The target was an AMP-dependent synthetase and ligase.

Target sequence: MKPIEIHREQPAQHEAMIQLYLDPTLDWFRGHFPVQPLLPGVAQIDWVMHYAQTLLAPGWSFSSIEMVKFQFPLQPGNTLLLKINWDEKKHLLTFRYDLDTHNGSEGQTASQGKIKLCR

Starting minibinder sequence: MASADEILLQLWLNVSKRYGKAAGDFIEAIGNLLFGAPVSEKEADKVIERMKKKFPNDPKMKESLKLFKEAFEEKEAIKKAQ

A model of the two together, with the target as the first chain:
Amino acid sequence: MKPIEIHREQPAQHEAMIQLYLDPTLDWFRGHFPVQPLLPGVAQIDWVMHYAQTLLAPGWSFSSIEMVKFQFPLQPGNTLLLKINWDEKKHLLTFRYDLDTHNGSEGQTASQGKIKLCR
Amino acid sequence: MASADEILLQLWLNVSKRYGKAAGDFIEAIGNLLFGAPVSEKEADKVIERMKKKFPNDPKMKESLKLFKEAFEEKEAIKKAQ
């Protein structure tokens, strides 16, 4: 269950930036919640791990969530900028999701966190 | 349960739309509580006091903080009953 990827960049070996579109048909929105669909936290973590294992830390596995903050609701039709940084010495993956607004140059941070990896 | 989560969902949507970044700490606390990230009573109380100071004569903020505290206490009571 992956979002639509609009664009990706890897400006450095340990840094990735991915632009994502939250297609309204995404299964993650089903039943979460009937009043207003919101992207679950587990989906946000799952996508970070997918991109990190593909682009930054091949061969590394999820160990624990060291910190996570859910700072703004993510809804169907939103476009996101996902920034991920891999610090191999600390075994630490850092991520931030920003809302990409059509009218604003500065996006609202929606969530951020730190994930410990192991090998 | 449905009651506390429904209140938190509505608060998250309403507070984020009305206040945006100006109420960032509050929006984060609501989202963390709704999505199950840790929120201690001390953290919740600190956010409430900060929003009261930042928006001292705002009836909508006062109502939102009251609903948040009630939802927080309801979720805490449920955790202790388990």

All structures and effects described here were predicted rather than measured, and real binding may differ.

The first design combined K21L/I27V in helix 2 of the binder, where K21 lay against target Q108 and I27 against target F72. The pair was predicted to be deleterious, and the starting design remained the parent sequence. The variant could not be placed reliably on the target, so its contacts offered no explanation, and neither change could be singled out.

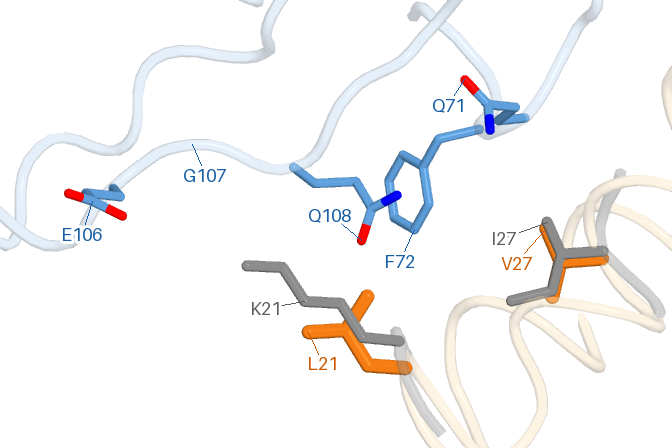
K21L/I27V near target Q71, F72 and Q108, with old side chains in gray, new ones in orange and target residues in blue. Here and below, any dashes link polar atoms that lie close in one sampled model; the text goes by what most predictions agree on, which may be fewer bonds.

In Q10L/N32F, two polar binder residues became hydrophobic. Q10 in helix 1 had only grazed target V35, whereas N32 in helix 2 had hydrogen-bonded to the backbone of target F70. This design was expected to be a weaker binder and was set aside. No dependable binding mode emerged. Phenylalanine cannot form the side-chain hydrogen bond of asparagine, a plausible cost, although Q10L may also have contributed.

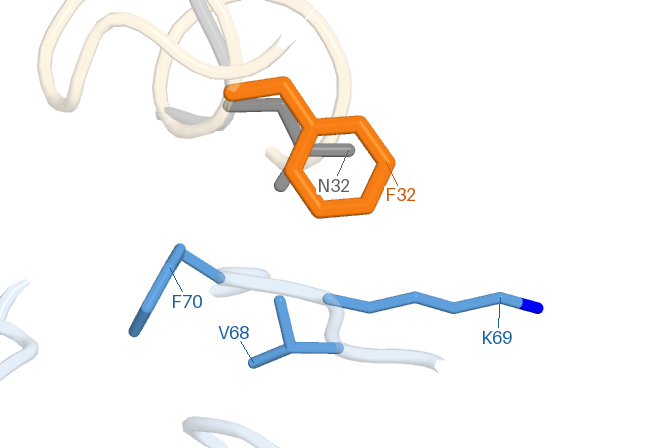
N32F, overlaid on the parent's pose, beside target V68, K69 and F70.

L9T/E28Y altered both interface helices. L9 in helix 1 had contacted target F33 and L38, and E28 in helix 2 had rested against target K69 and Q71, hydrogen-bonding to the latter. Weaker binding was predicted, and neither change was kept. The position of the binder was uncertain, but losing a carboxylate suited to the neighboring lysine and glutamine may have been part of the cause.

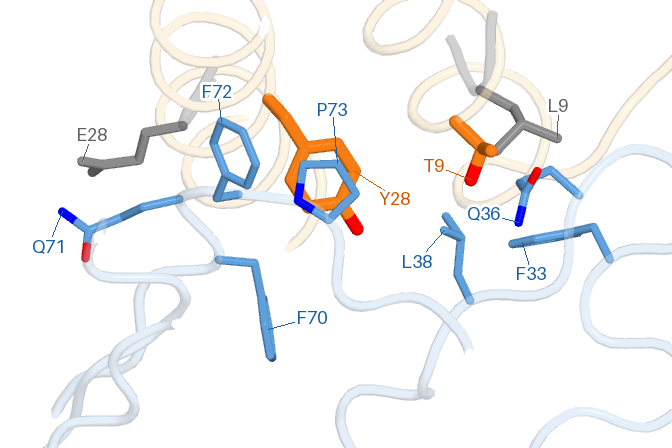
L9T/E28Y, overlaid on the parent's pose, with target F33, L38, F70 and Q71.

L13D/E28D placed aspartate at two sites: L13 in helix 1, which touched target Q36 and P73, and E28, the partner of target K69 and Q71. The design was predicted to bind more weakly and was dropped. It too lacked a well-defined placement. A charge against the proline ring, or an acid too short to reach Q71, could have been responsible.

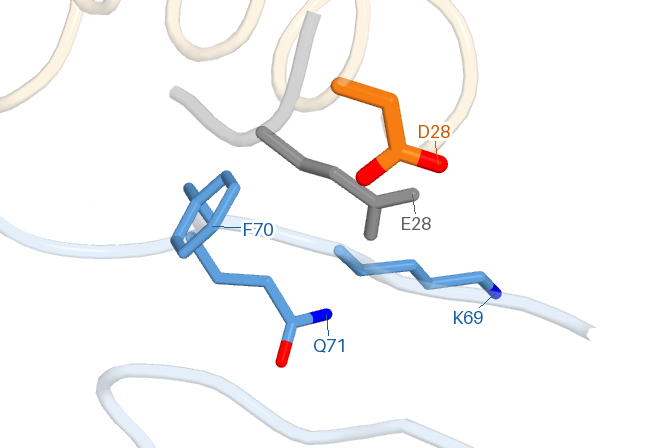
E28D beside target K69, F70 and Q71.

The single change L9A shortened the helix 1 leucine that met target F33 and L38. This design was expected to be a much stronger binder and became the parent sequence. A9 still touched F33, binder D5 and E6 now joined it there, and binder L13 reached target L38, while K21 parted from target Q108. The smaller side chain probably let helix 1 settle more closely against the target, so that several residues shared a surface from which leucine had held them back.

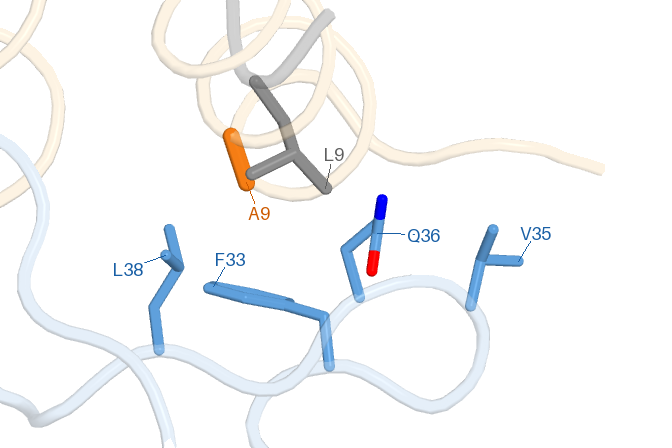
L9A with target F33, V35, Q36 and L38.

A37I enlarged a binder loop residue that sat against target F70. The change was predicted to be deleterious and was not retained. I37 kept the F70 contact and added target V68, so the contacts alone did not explain the result. A bulky, β-branched side chain may have been a poor fit for the loop.

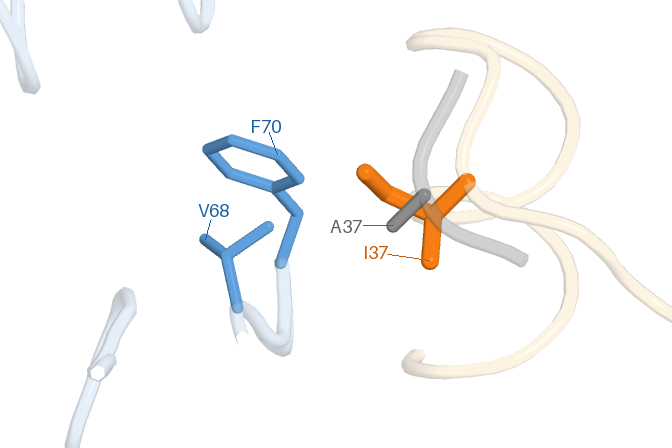
A37I next to target V68 and F70.

In helix 1, S16V replaced a serine that contacted target F72 and P73. The predicted effect was neutral, and the parent sequence kept serine. Valine met the same two residues, and its greater hydrophobicity apparently added little.

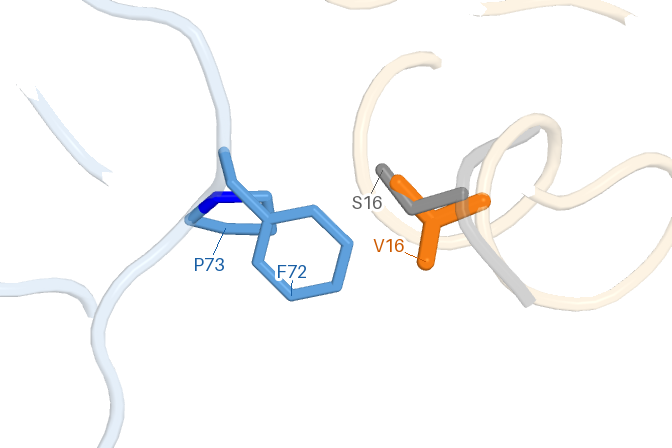
S16V against target F72 and P73.

D5K/G31P reversed the charge of a helix 1 residue lying on target F33 and replaced a helix 2 glycine that only brushed target F70. Much weaker binding was predicted, and the pair was discarded. K5 still touched F33, P31 pressed against F70 and A9 reached target L38, but binder W12 and L13 lost L38, and I27 lost target F72. Proline lacks the amide hydrogen needed within a helix and may have distorted helix 2, though its effect was not separated from that of D5K.

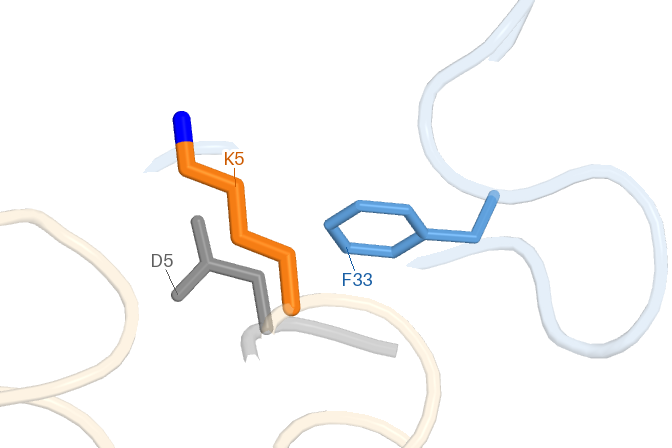
D5K beside target F33.

L13V trimmed a helix 1 side chain that, in the parent sequence, contacted target Q36, L38, P73 and Q75. The design was predicted to bind more tightly, and the change was carried forward with L9A. V13 kept Q36, P73 and Q75 but gave up L38, and binder E6 lost its contact with target F33. Added contacts therefore did not account for the gain; a compact hydrophobic group may simply have fitted this site more easily.

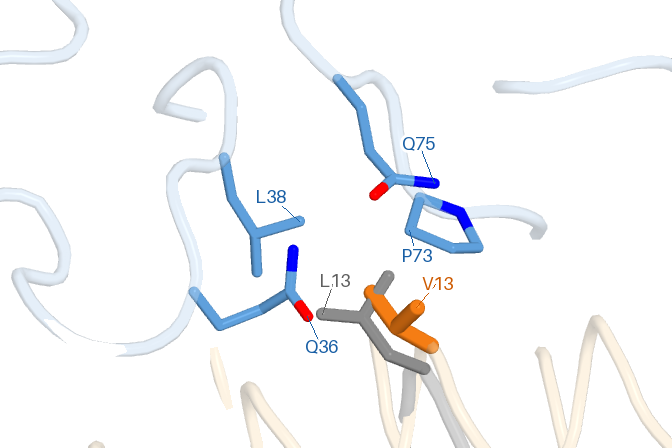
L13V among target Q36, L38, P73 and Q75.

G31I/F35L changed two positions in helix 2. G31 had made marginal contact with target F70, while F35 had nestled among target H32, P40, G41 and F70. This design was expected to be a far weaker binder and was not pursued. I31 and L35 each contacted only F70, and binder S16, I27 and E28 lost their contacts with target P73, F72 and K69, respectively. Leucine probably could not fill the space of the aromatic ring, and bulk at position 31 may have displaced the helix.

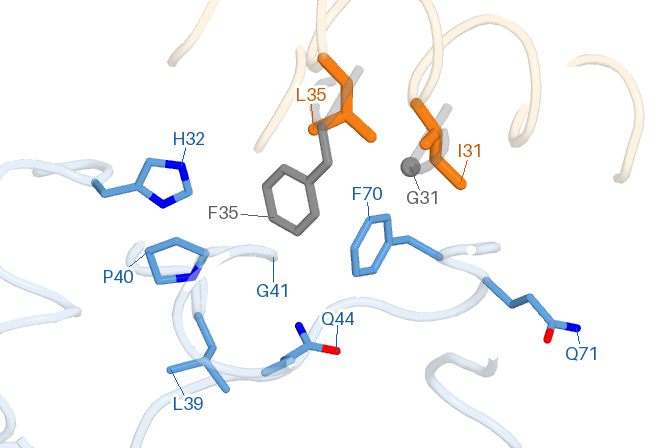
G31I/F35L with target residues including H32, P40, G41 and F70.

Q10E put an acid in place of a helix 1 glutamine that, in the current parent sequence, hydrogen-bonded to target Q36. The change was predicted to be neutral and was not adopted. E10 only skimmed target V35 and Q36, suggesting that the hydrogen bond had contributed little.

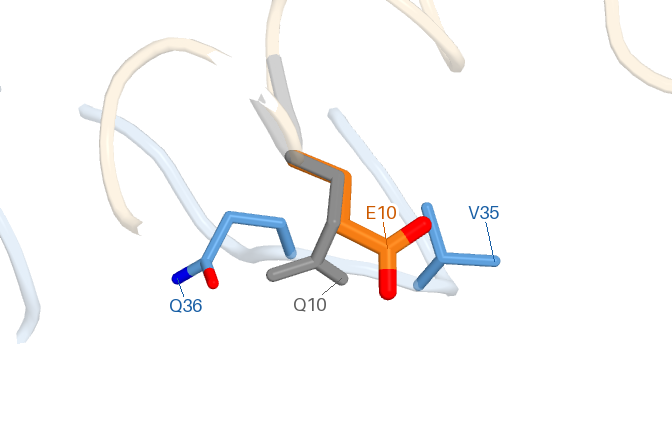
Q10E near target V35 and Q36.

V13A/L34F shrank the helix 1 valine that touched target Q36, P73 and Q75, and enlarged a helix 2 leucine resting on target F33. The combination was predicted to be strongly deleterious, leaving the parent sequence as it was. A13 retained only Q36, while F34 spread across target H32, F33 and L38. Binder E6 regained F33, but F35 lost H32 and Q10 lost its hydrogen bond. Alanine may have been too small, or the new ring may have crowded F35.

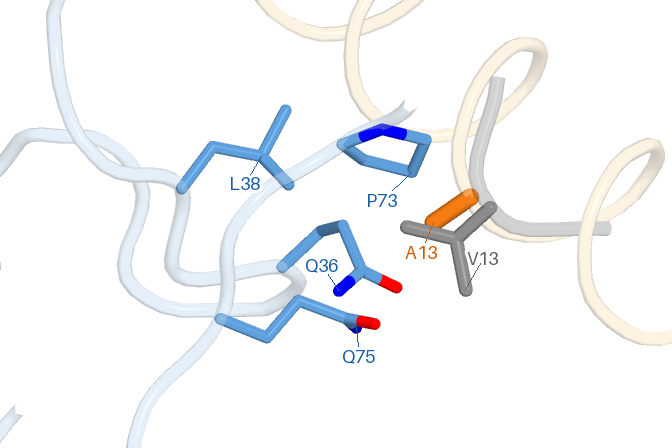
V13A with target Q36, L38, P73 and Q75.

Within helix 2, E28D/L34Y shortened the glutamate that engaged target K69 and Q71 and replaced the leucine on target F33. The design was predicted to bind far more weakly and was rejected. No reliable arrangement of the complex was obtained. Both E28D and an aromatic residue at position 34 had now appeared in two unfavorable designs, consistent with a need for reach at 28 and limited room at 34, but neither had been tested alone.

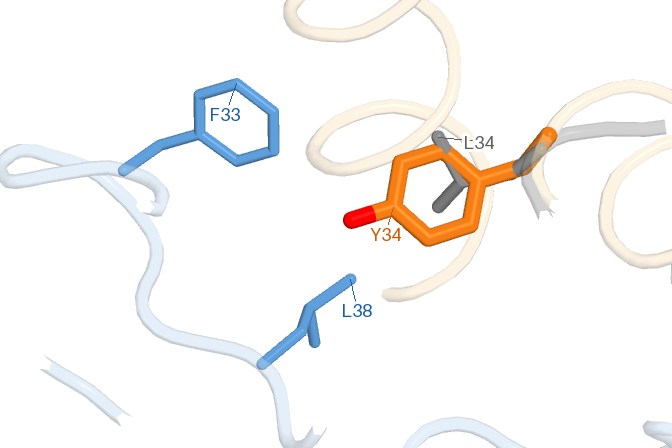
L34Y beside target F33 and L38.

S16V was then made in the parent sequence containing V13, where the serine still lay against target F72 and P73. Predicted binding was essentially unchanged, and serine stayed. V16 kept both partners. Binder E6, A9 and A37 gained contacts with target F33, L38 and V68, respectively, while I27 lost target F72, E28 lost target K69 and Q10 lost its hydrogen bond to target Q36. These shifts may have offset one another.

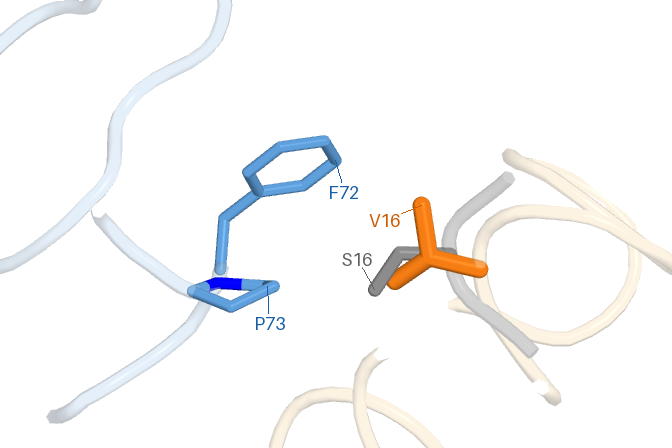
S16V alongside target F72 and P73.

S16V/I27S paired the same change, at the serine facing target F72 and P73, with replacement of the helix 2 isoleucine that also touched F72. The pair was predicted to be beneficial, and both changes entered the parent sequence. V16 maintained the contacts of serine, and S27 formed a hydrogen bond to the backbone of target Q71. Binder W12 also gained Q71, and A9 reached target L38. Because S16V alone had been neutral, the gain probably came from I27S, whose small hydroxyl side chain suited an accessible backbone group, although it may have depended on V16 being present.

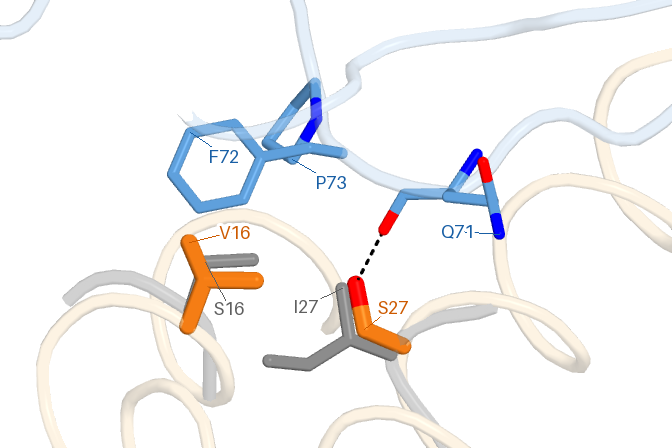
S16V/I27S with target Q71, F72 and P73.

E6D shortened a helix 1 glutamate that lay against target F33 in this parent sequence. The design was expected to bind about equally well, and E6 was retained. D6 made only glancing contact with target F33, P34 and V35, implying that close packing at this position mattered little.

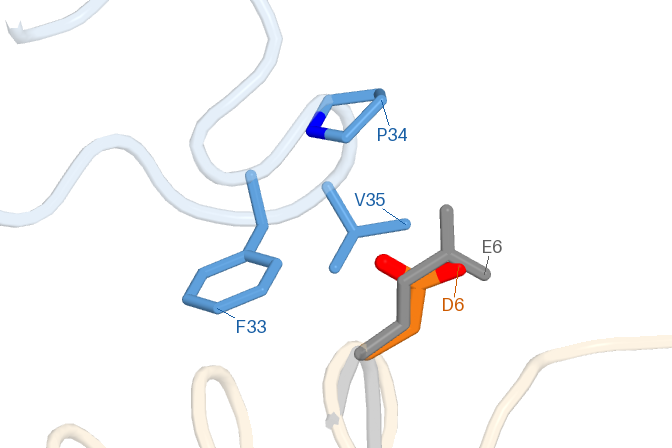
E6D near target F33, P34 and V35.

N57D introduced a charge at a binder loop residue that had no consistent contact with the target. It was predicted to be neutral and was not kept. D57 likewise made no lasting contact, which probably explained the lack of effect.

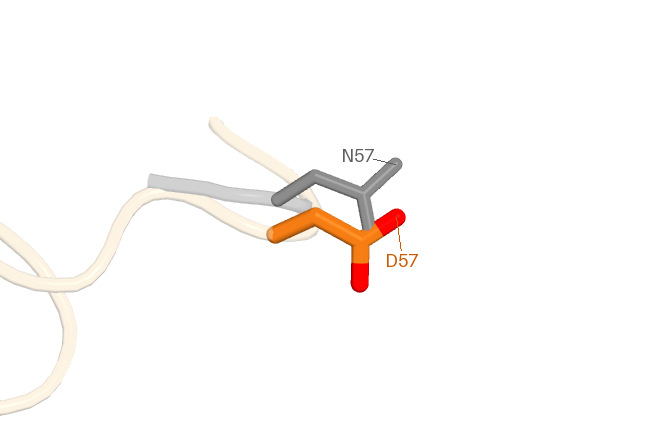
N57D, with no target residue close enough to be drawn.

The best design overall carried L9A/L13V/S16V/I27S. Its interface was modelled with confidence, and it was expected to be a much stronger binder than the starting design.

Final sequence: MASADEILAQLWVNVVKRYGKAAGDFSEAIGNLLFGAPVSEKEADKVIERMKKKFPNDPKMKESLKLFKEAFEEKEAIKKAQ

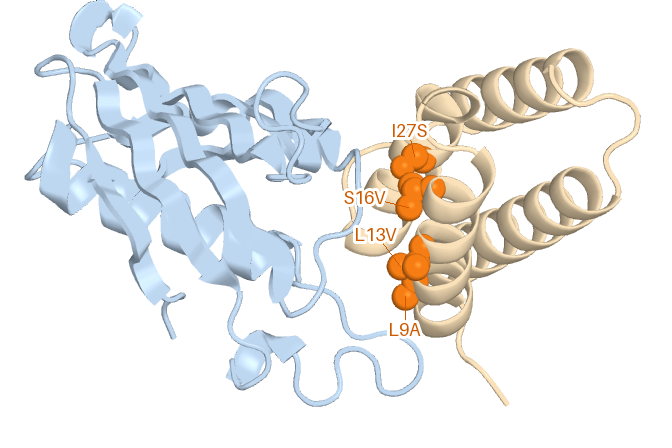
The final complex, with the target in pale blue, the binder in pale orange and the side chains of L9A/L13V/S16V/I27S as orange spheres.

Taken together, the predictions favored a binder that covered target F33, L38, F70, F72 and P73 with two aromatic residues surrounded by compact side chains. Binder W12, which was never varied, spanned target L38 and F70 through P73, and binder F35 occupied the site formed by target H32, P40, G41 and F70. Along helix 1, alanine at position 9 and valine at 13 were preferred to leucine, while position 16 accepted serine or valine. Helix 2 supplied the polar contacts: S27 and N32 hydrogen-bonded to the backbone of target Q71 and F70, respectively, and E28 bonded to Q71 while lying against target K69. Binder positions 6, 10 and 57 tolerated conservative changes.

The predictions disfavored enlarging binder A37 to isoleucine. They also disfavored designs that replaced G31 with proline or isoleucine, put an aromatic ring at L34, reduced F35 to leucine, placed alanine or aspartate at position 13, or replaced E28 or N32, although each of these was seen only alongside a second change. Tighter predicted binding appeared to come from close fit and well-placed hydrogen bonds rather than from added hydrophobic bulk.